Designing a minibinder against the response regulatory domain of RpfG

Our target is the response regulatory domain of RpfG, a cyclic di-GMP phosphodiesterase from Xanthomonas campestris pv. campestris. The site joins a helical face, bearing methionines and a histidine, to a loop and neighbouring helix rich in positive charge.

Here is the target: NIVIVDDQMSARTMLRHVIEDIAPELKVYDFGDPLDALSWCEAGRVDLLLLDYRMPGMDGLEFARRLRRLPSHRDIPIILITIVGDEPIRQAALEAGVIDFLVKPIRPRELRARCSNLL

And here is our starting binder, 63 residues long: SEEEDEKEFRFEKRVGVILIKLAKKKGFKKKEIIKAVINLIRNFFPEDKREEAFKFLLKVINQ

Predicted complex (target, then binder):
Amino acid sequence: NIVIVDDQMSARTMLRHVIEDIAPELKVYDFGDPLDALSWCEAGRVDLLLLDYRMPGMDGLEFARRLRRLPSHRDIPIILITIVGDEPIRQAALEAGVIDFLVKPIRPRELRARCSNLL
Amino acid sequence: SEEEDEKEFRFEKRVGVILIKLAKKKGFKKKEIIKAVINLIRNFFPEDKREEAFKFLLKVINQ
Repeated sequence: NIVIVDDQMSARTMLRHVIEDIAPELKVYDFGDPLDALSWCEAGRVDLLLLDYRMPGMDGLEFARRLRRLPSHRDIPIILITIVGDEPIRQAALEAGVIDFLVKPIRPRELRARCSNLL
Repeated sequence: SEEEDEKEFRFEKRVGVILIKLAKKKGFKKKEIIKAVINLIRNFFPEDKREEAFKFLLKVINQ
């Protein structure tokens, strides 16, 4: 199961289609609301999380911290999606267990490469 | 390579068409769809292709 959390429909659409293109046998679940996503992830099995940093309500750093409180979710690969200017949060994100970063604008080729290595 | 860049651009445009169709089915207004397309292009398209992508996708929106 692959989970996408991003408040923008355009991003969810692109990320889903890249994942479905490289791994059509995997189930993709996308969420616009981080609270809905967190509840789903806490109850479900997650193999890869694509997580936007800048979201209203709960940013990606807080999301990652909450998810990592669960022992069954400590090893899930998390890729944090950022923009130029978000570099100061990188140390805190690594401490929260984020394993990689993608900075917008993201080419689908780059996204495929990063996700394929983790799947 | 130039061939892989063209293939990737076609993929990106195809996602743009899917986004537009999805937004129309969900009842989004035209200006909301345009904003979503701009966000898609800004975040995922190469800079040298953005104007071409926008012109293409705007035609799709207006169909």

The binder's first helix lies along the target from Met9 to Asp21 and offers acidic side chains to target Arg107, Arg109 and Arg112. Its second helix meets the target around Met14, Lys104 and Ile106. All the structures and outcomes we discuss are computed predictions, plausible but untested by experiment. Each variant is made from the best design so far, which we call the template.

1. We begin with tryptophan in place of Phe11, in the binder's first helix. Predicted affinity goes up. Phenylalanine rests against target His17, Val18, Asp21 and Pro108; tryptophan gives up Asp21 here and reaches Met14. Nearby, binder Glu8 loses its contact with target Pro108 and its salt bridges to Arg107 and Arg109. The broader ring probably covers this largely nonpolar patch better, and we carry it forward.

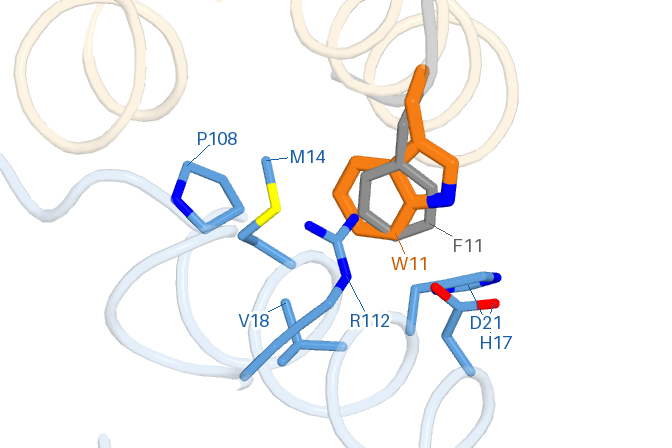
Tryptophan (orange) in place of Phe11 (gray), with target Met14, His17, Val18, Asp21 and Pro108 in blue. In every panel, a dashed line is a polar contact in that particular model; a bond that most other predictions lack is treated as absent in the text.

2. When aspartate in place of Asn43 is introduced into the template's second helix, modelled binding improves. Both residues lie against target Lys104 and make a backbone-to-backbone hydrogen bond with target Ile106, but aspartate adds a salt bridge to the lysine. The likely benefit is a complementary charge delivered with almost no change in length or shape. Asp43 joins the template.

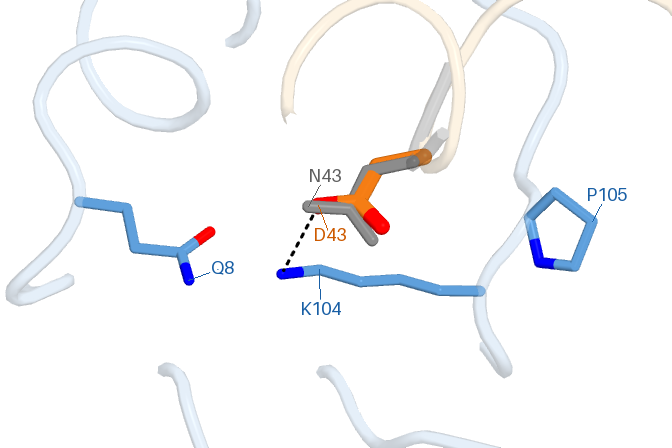
Aspartate in place of Asn43, beside target Gln8, Lys104 and Pro105.

3. Now compare the template with a variant carrying glycine in place of Phe44, in the second helix, and histidine in place of Arg50, in the third. The predicted advantage goes heavily to the template. Phe44 nestles among target Ala11, Met14, Pro108 and Leu111, while Arg50 only grazes target Pro105. The variant cannot be placed reliably on the target. Losing the ring is a plausible cause, though we cannot separate the two substitutions.

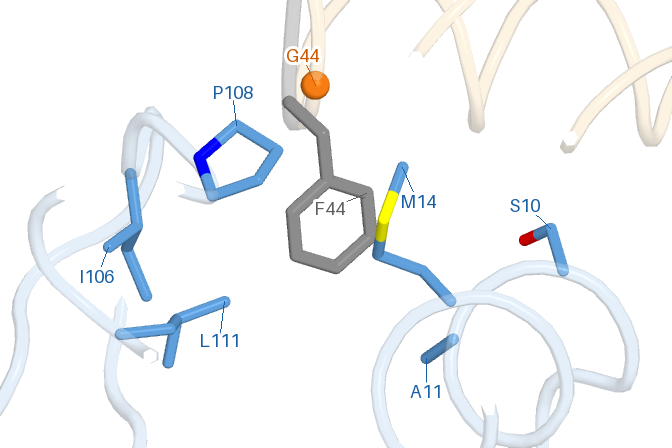
Glycine in place of Phe44, laid onto the earlier design's pose among target Ala11, Met14, Pro108 and Leu111.

4. Our model estimates that glutamate in place of binder Asp43 greatly diminishes binding. The contacts do not explain this: the packing and salt bridge with target Lys104 remain, as does the backbone bond to Ile106. Perhaps the longer side chain holds the same charge in a less comfortable geometry.

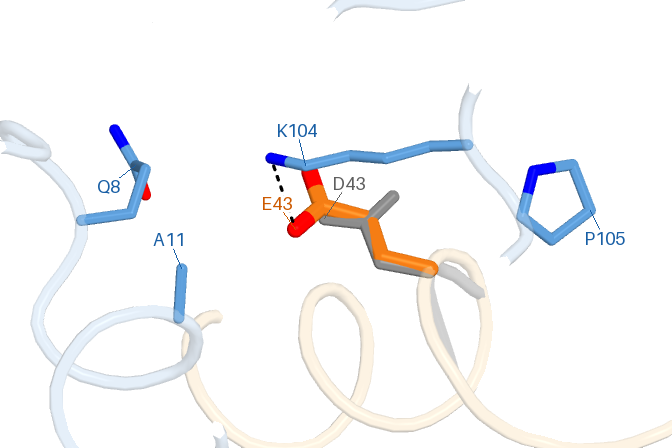
Glutamate in place of Asp43, near target Gln8, Ala11, Lys104 and Pro105.

5. With asparagine in place of Ile18 and tyrosine in place of Ala23, both in the binder's first helix, predicted affinity drops sharply. Asparagine keeps isoleucine's contact with target His17 and adds a hydrogen bond, while tyrosine, like alanine, meets target Met9. Binder Glu8 even regains its salt bridge to target Arg109. Nothing here accounts for the loss, and neither substitution can be blamed alone.

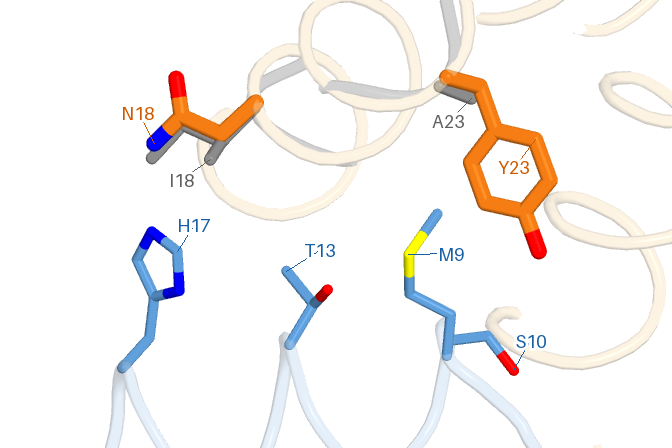
Asparagine in place of Ile18 and tyrosine in place of Ala23, with target Met9, Ser10, Thr13 and His17.

6. When the template takes glutamate in place of Asp5, early in the first helix, computed binding holds steady. Aspartate pairs with target Arg109, and glutamate reaches Arg107 as well. An extra salt bridge may be worth little where water competes for the charges. We keep Asp5.

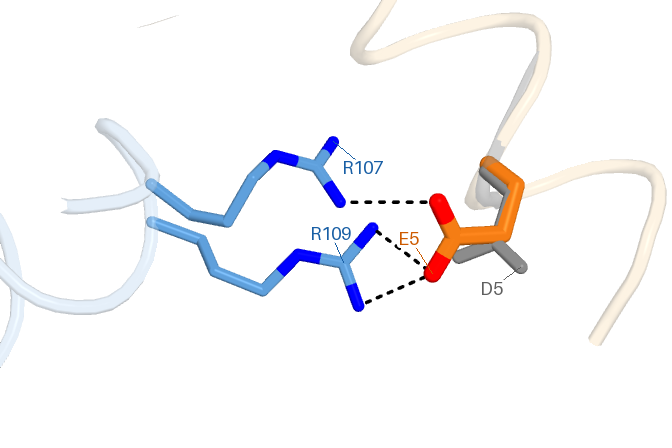
Glutamate in place of Asp5, with target Arg107 and Arg109.

7. Next we set aspartate in place of Glu4, together with serine in place of Ile18, against the template. The predicted advantage goes to the variant. Both sit in the first helix, where either acid at position 4 only brushes target Arg109. Serine exchanges isoleucine's packing against target His17 for a hydrogen bond. A small polar group may suit that spot, but the asparagine variant also bonded to the histidine, and neither substitution here is tested alone. Both enter the template.

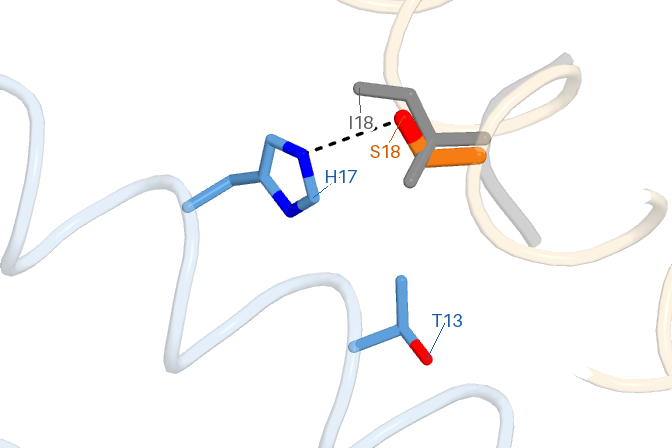
Serine in place of Ile18, beside target Thr13 and His17.

8. We estimate from the model that tyrosine in place of Leu22, in the binder's first helix, leaves binding about the same. Either side chain leans on target Met9, and binder Ala36 now touches that methionine too. The ring seems to do the leucine's job without improving on it, so Leu22 stays.

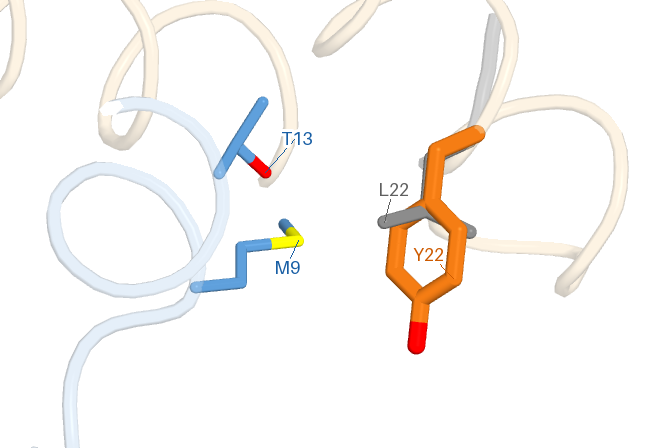
Tyrosine in place of Leu22, with target Met9 and Thr13.

9. For serine in place of binder Ala23, predicted affinity is essentially unchanged. In the current template, alanine scarcely reaches target Met9, and the same is true of serine. A hydroxyl at this margin apparently has little to work with, and we retain alanine.

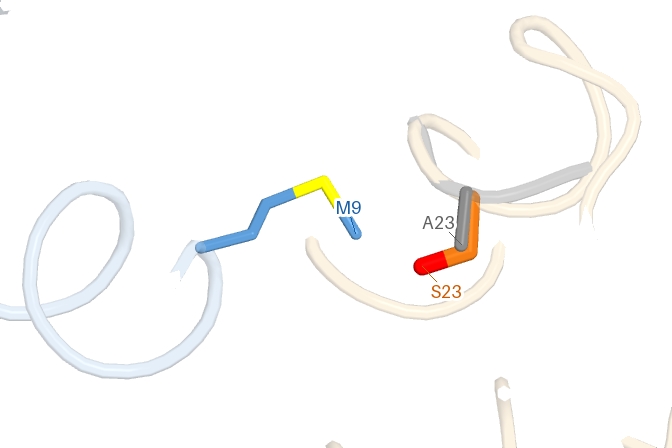
Serine in place of Ala23, near target Met9.

10. When we introduce leucine in place of Phe44 in the template's second helix, expected binding declines steeply. Phenylalanine fits among target Ala11, Met14, Pro108 and Leu111; with leucine, no dependable bound arrangement emerges. This time the substitution stands alone. Since leucine is also hydrophobic, we can infer that the pocket needs the size or flat shape of the ring.

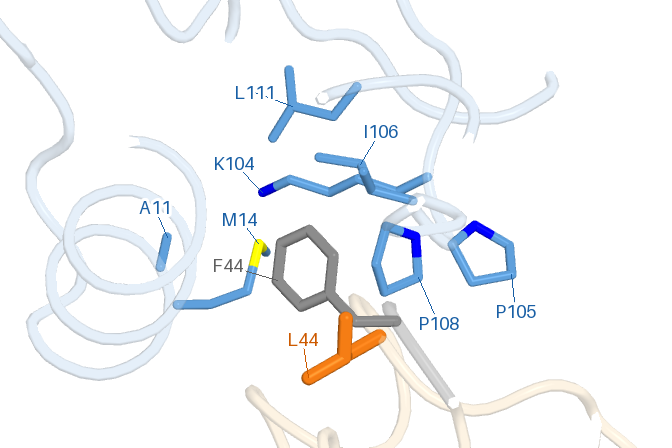
Leucine in place of Phe44, with target Ala11, Met14, Ile106, Pro108 and Leu111.

11. Take isoleucine in place of Leu19, in the first helix, versus the template: the prediction strongly favors the template. Both isomers contact target Met9, Ser10 and Thr13. Elsewhere, though, binder Val15, Phe28 and Phe44 lose touch with target Thr13, Met9 and Pro108, respectively, while binder Glu8 recovers contacts with target Arg107, Pro108 and Arg109. Branching closer to the backbone may shift how the whole helix sits.

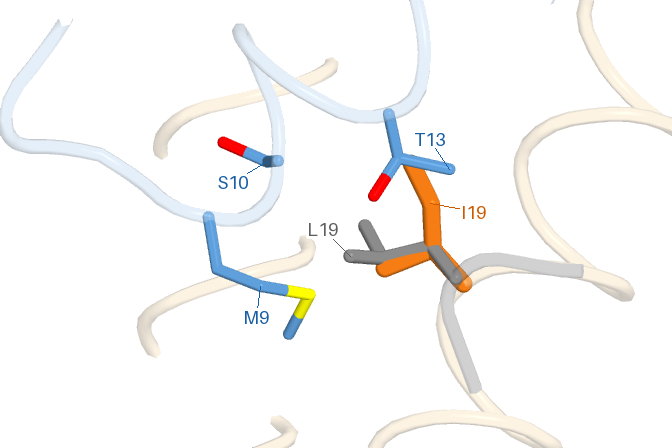
Isoleucine in place of Leu19, against target Met9, Ser10 and Thr13.

12. Our model indicates that arginine in place of binder Asp43 weakens binding severely. The salt bridge to target Lys104 gives way to neighbouring positive charges, and the backbone bond to target Ile106 disappears. Binder Phe44 also loses target Leu111. New hydrogen bonds, from binder Asp4 to target Arg109 and binder Asn39 to target Ser10, evidently do not compensate. Repulsion and extra length probably both contribute.

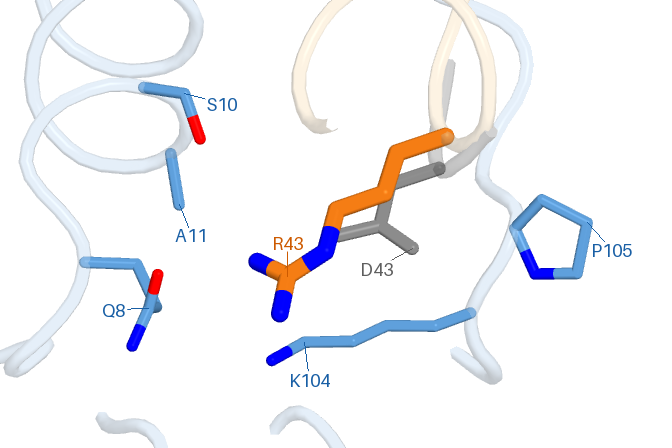
Arginine in place of Asp43, near target Gln8, Ser10, Lys104 and Pro105.

13. Predicted affinity for the variant with tyrosine in place of Leu19 goes down. Tyrosine retains leucine's contacts with target Met9, Ser10 and Thr13, and binder Lys26 gains one with that methionine, so the contacts offer no clear cause. The penalty is milder than isoleucine's, but together they suggest a preference for leucine's particular shape.

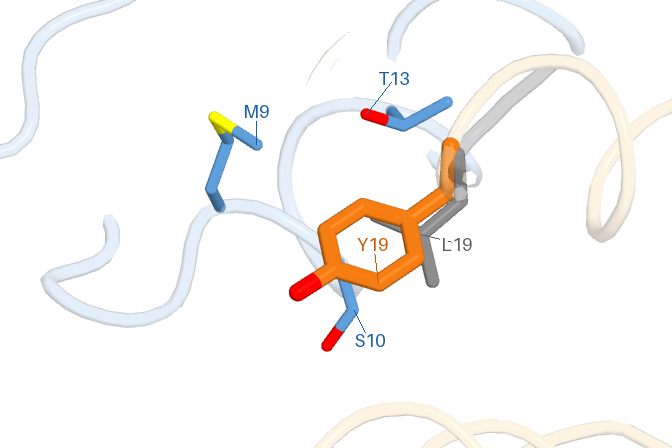
Tyrosine in place of Leu19, against target Met9, Ser10 and Thr13.

14. When lysine goes in place of Pro46, in the loop after the binder's second helix, modelled binding stays level. Proline lies against target Arg107, which lysine hardly meets. That arginine instead gains a salt bridge with binder Glu8 and a backbone hydrogen bond involving binder Phe44. The changes may cancel, and the template keeps proline.

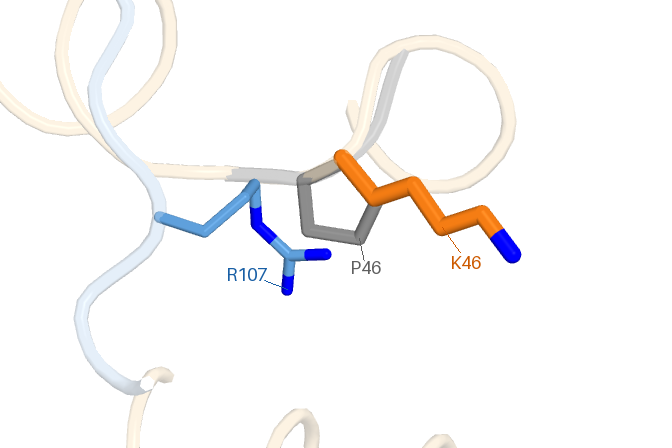
Lysine in place of Pro46, beside target Arg107.

15. Tyrosine in place of Phe28, in the loop after the binder's first helix, gives a predicted tie with the template. Both rings rest on target Met9. The added hydroxyl finds no new partner on the target, which may be why it matters so little. Phe28 remains.

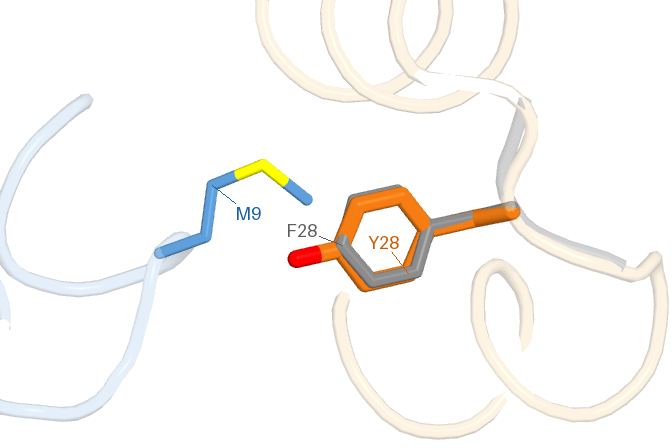
Tyrosine in place of Phe28, beside target Met9.

16. With phenylalanine in place of Glu8 in the binder's first helix, and tyrosine in place of Arg42 in its second, our model estimates much weaker binding. Glu8 forms a salt bridge with target Arg112 and a hydrogen bond to the backbone of target Arg109. Phenylalanine still touches Arg109 but can make neither bond. Position 42 only skims target Pro105 either way. The lost polar bonds are the likelier explanation, although the pairing leaves that unproven.

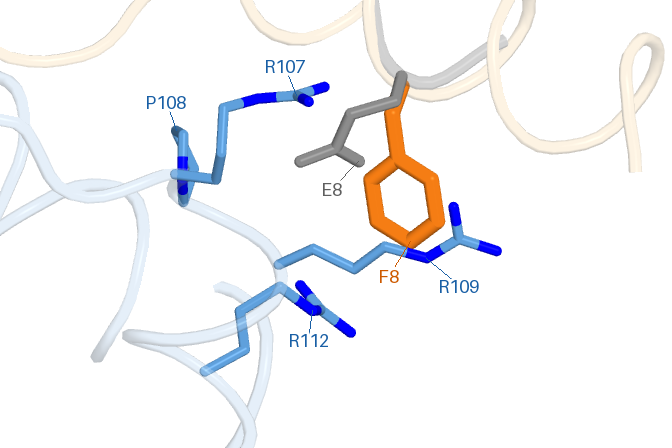
Phenylalanine in place of Glu8, with target Arg107, Pro108, Arg109 and Arg112.

17. With methionine in place of binder Ala23, predicted affinity stays about the same. The longer side chain turns a glancing contact with target Met9 into real packing, and binder Lys26 joins in. As with serine, this edge position seems to have little influence, and the template is unchanged.

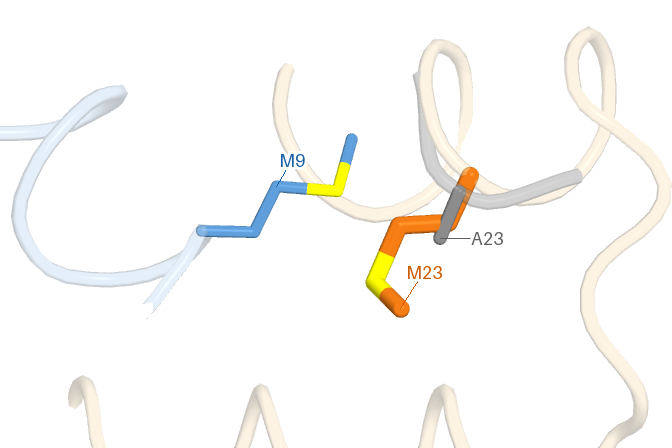
Methionine in place of Ala23, near target Met9.

Our best design overall is therefore variant 7, which is predicted to bind far better than the start and has a confidently modelled interface. It carries aspartate in place of Glu4, tryptophan in place of Phe11, serine in place of Ile18 and aspartate in place of Asn43.

Here is its sequence: SEEDDEKEFRWEKRVGVSLIKLAKKKGFKKKEIIKAVINLIRDFFPEDKREEAFKFLLKVINQ

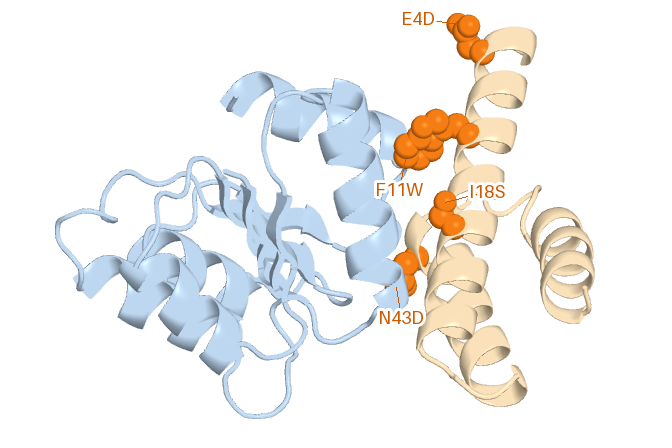
The whole final complex, with the target in pale blue, the binder in pale orange and the side chains that differ from the start as orange spheres.

So what does this target want from a binder? The predictions favor a hydrophobic centre with well-matched shapes. That means tryptophan at binder position 11, over target Met14, His17, Val18 and Pro108; phenylalanine at 44, among target Ala11, Met14, Pro108 and Leu111; and leucine at 19, against target Met9, Ser10 and Thr13.

Around that centre, they favor a short acid, aspartate, at binder position 43, facing target Lys104. They also support keeping glutamate at 8, toward target Arg109 and Arg112, and serine at 18, toward target His17, though that evidence comes from paired substitutions. The single changes tried at binder positions 5, 22, 23, 28 and 46 make little predicted difference.

The things to avoid, on these predictions, are removing the ring at 44, putting isoleucine or tyrosine at 19, and lengthening the side chain or reversing the charge at 43. At this site, the fit of a side chain appears to matter more than simply adding contacts.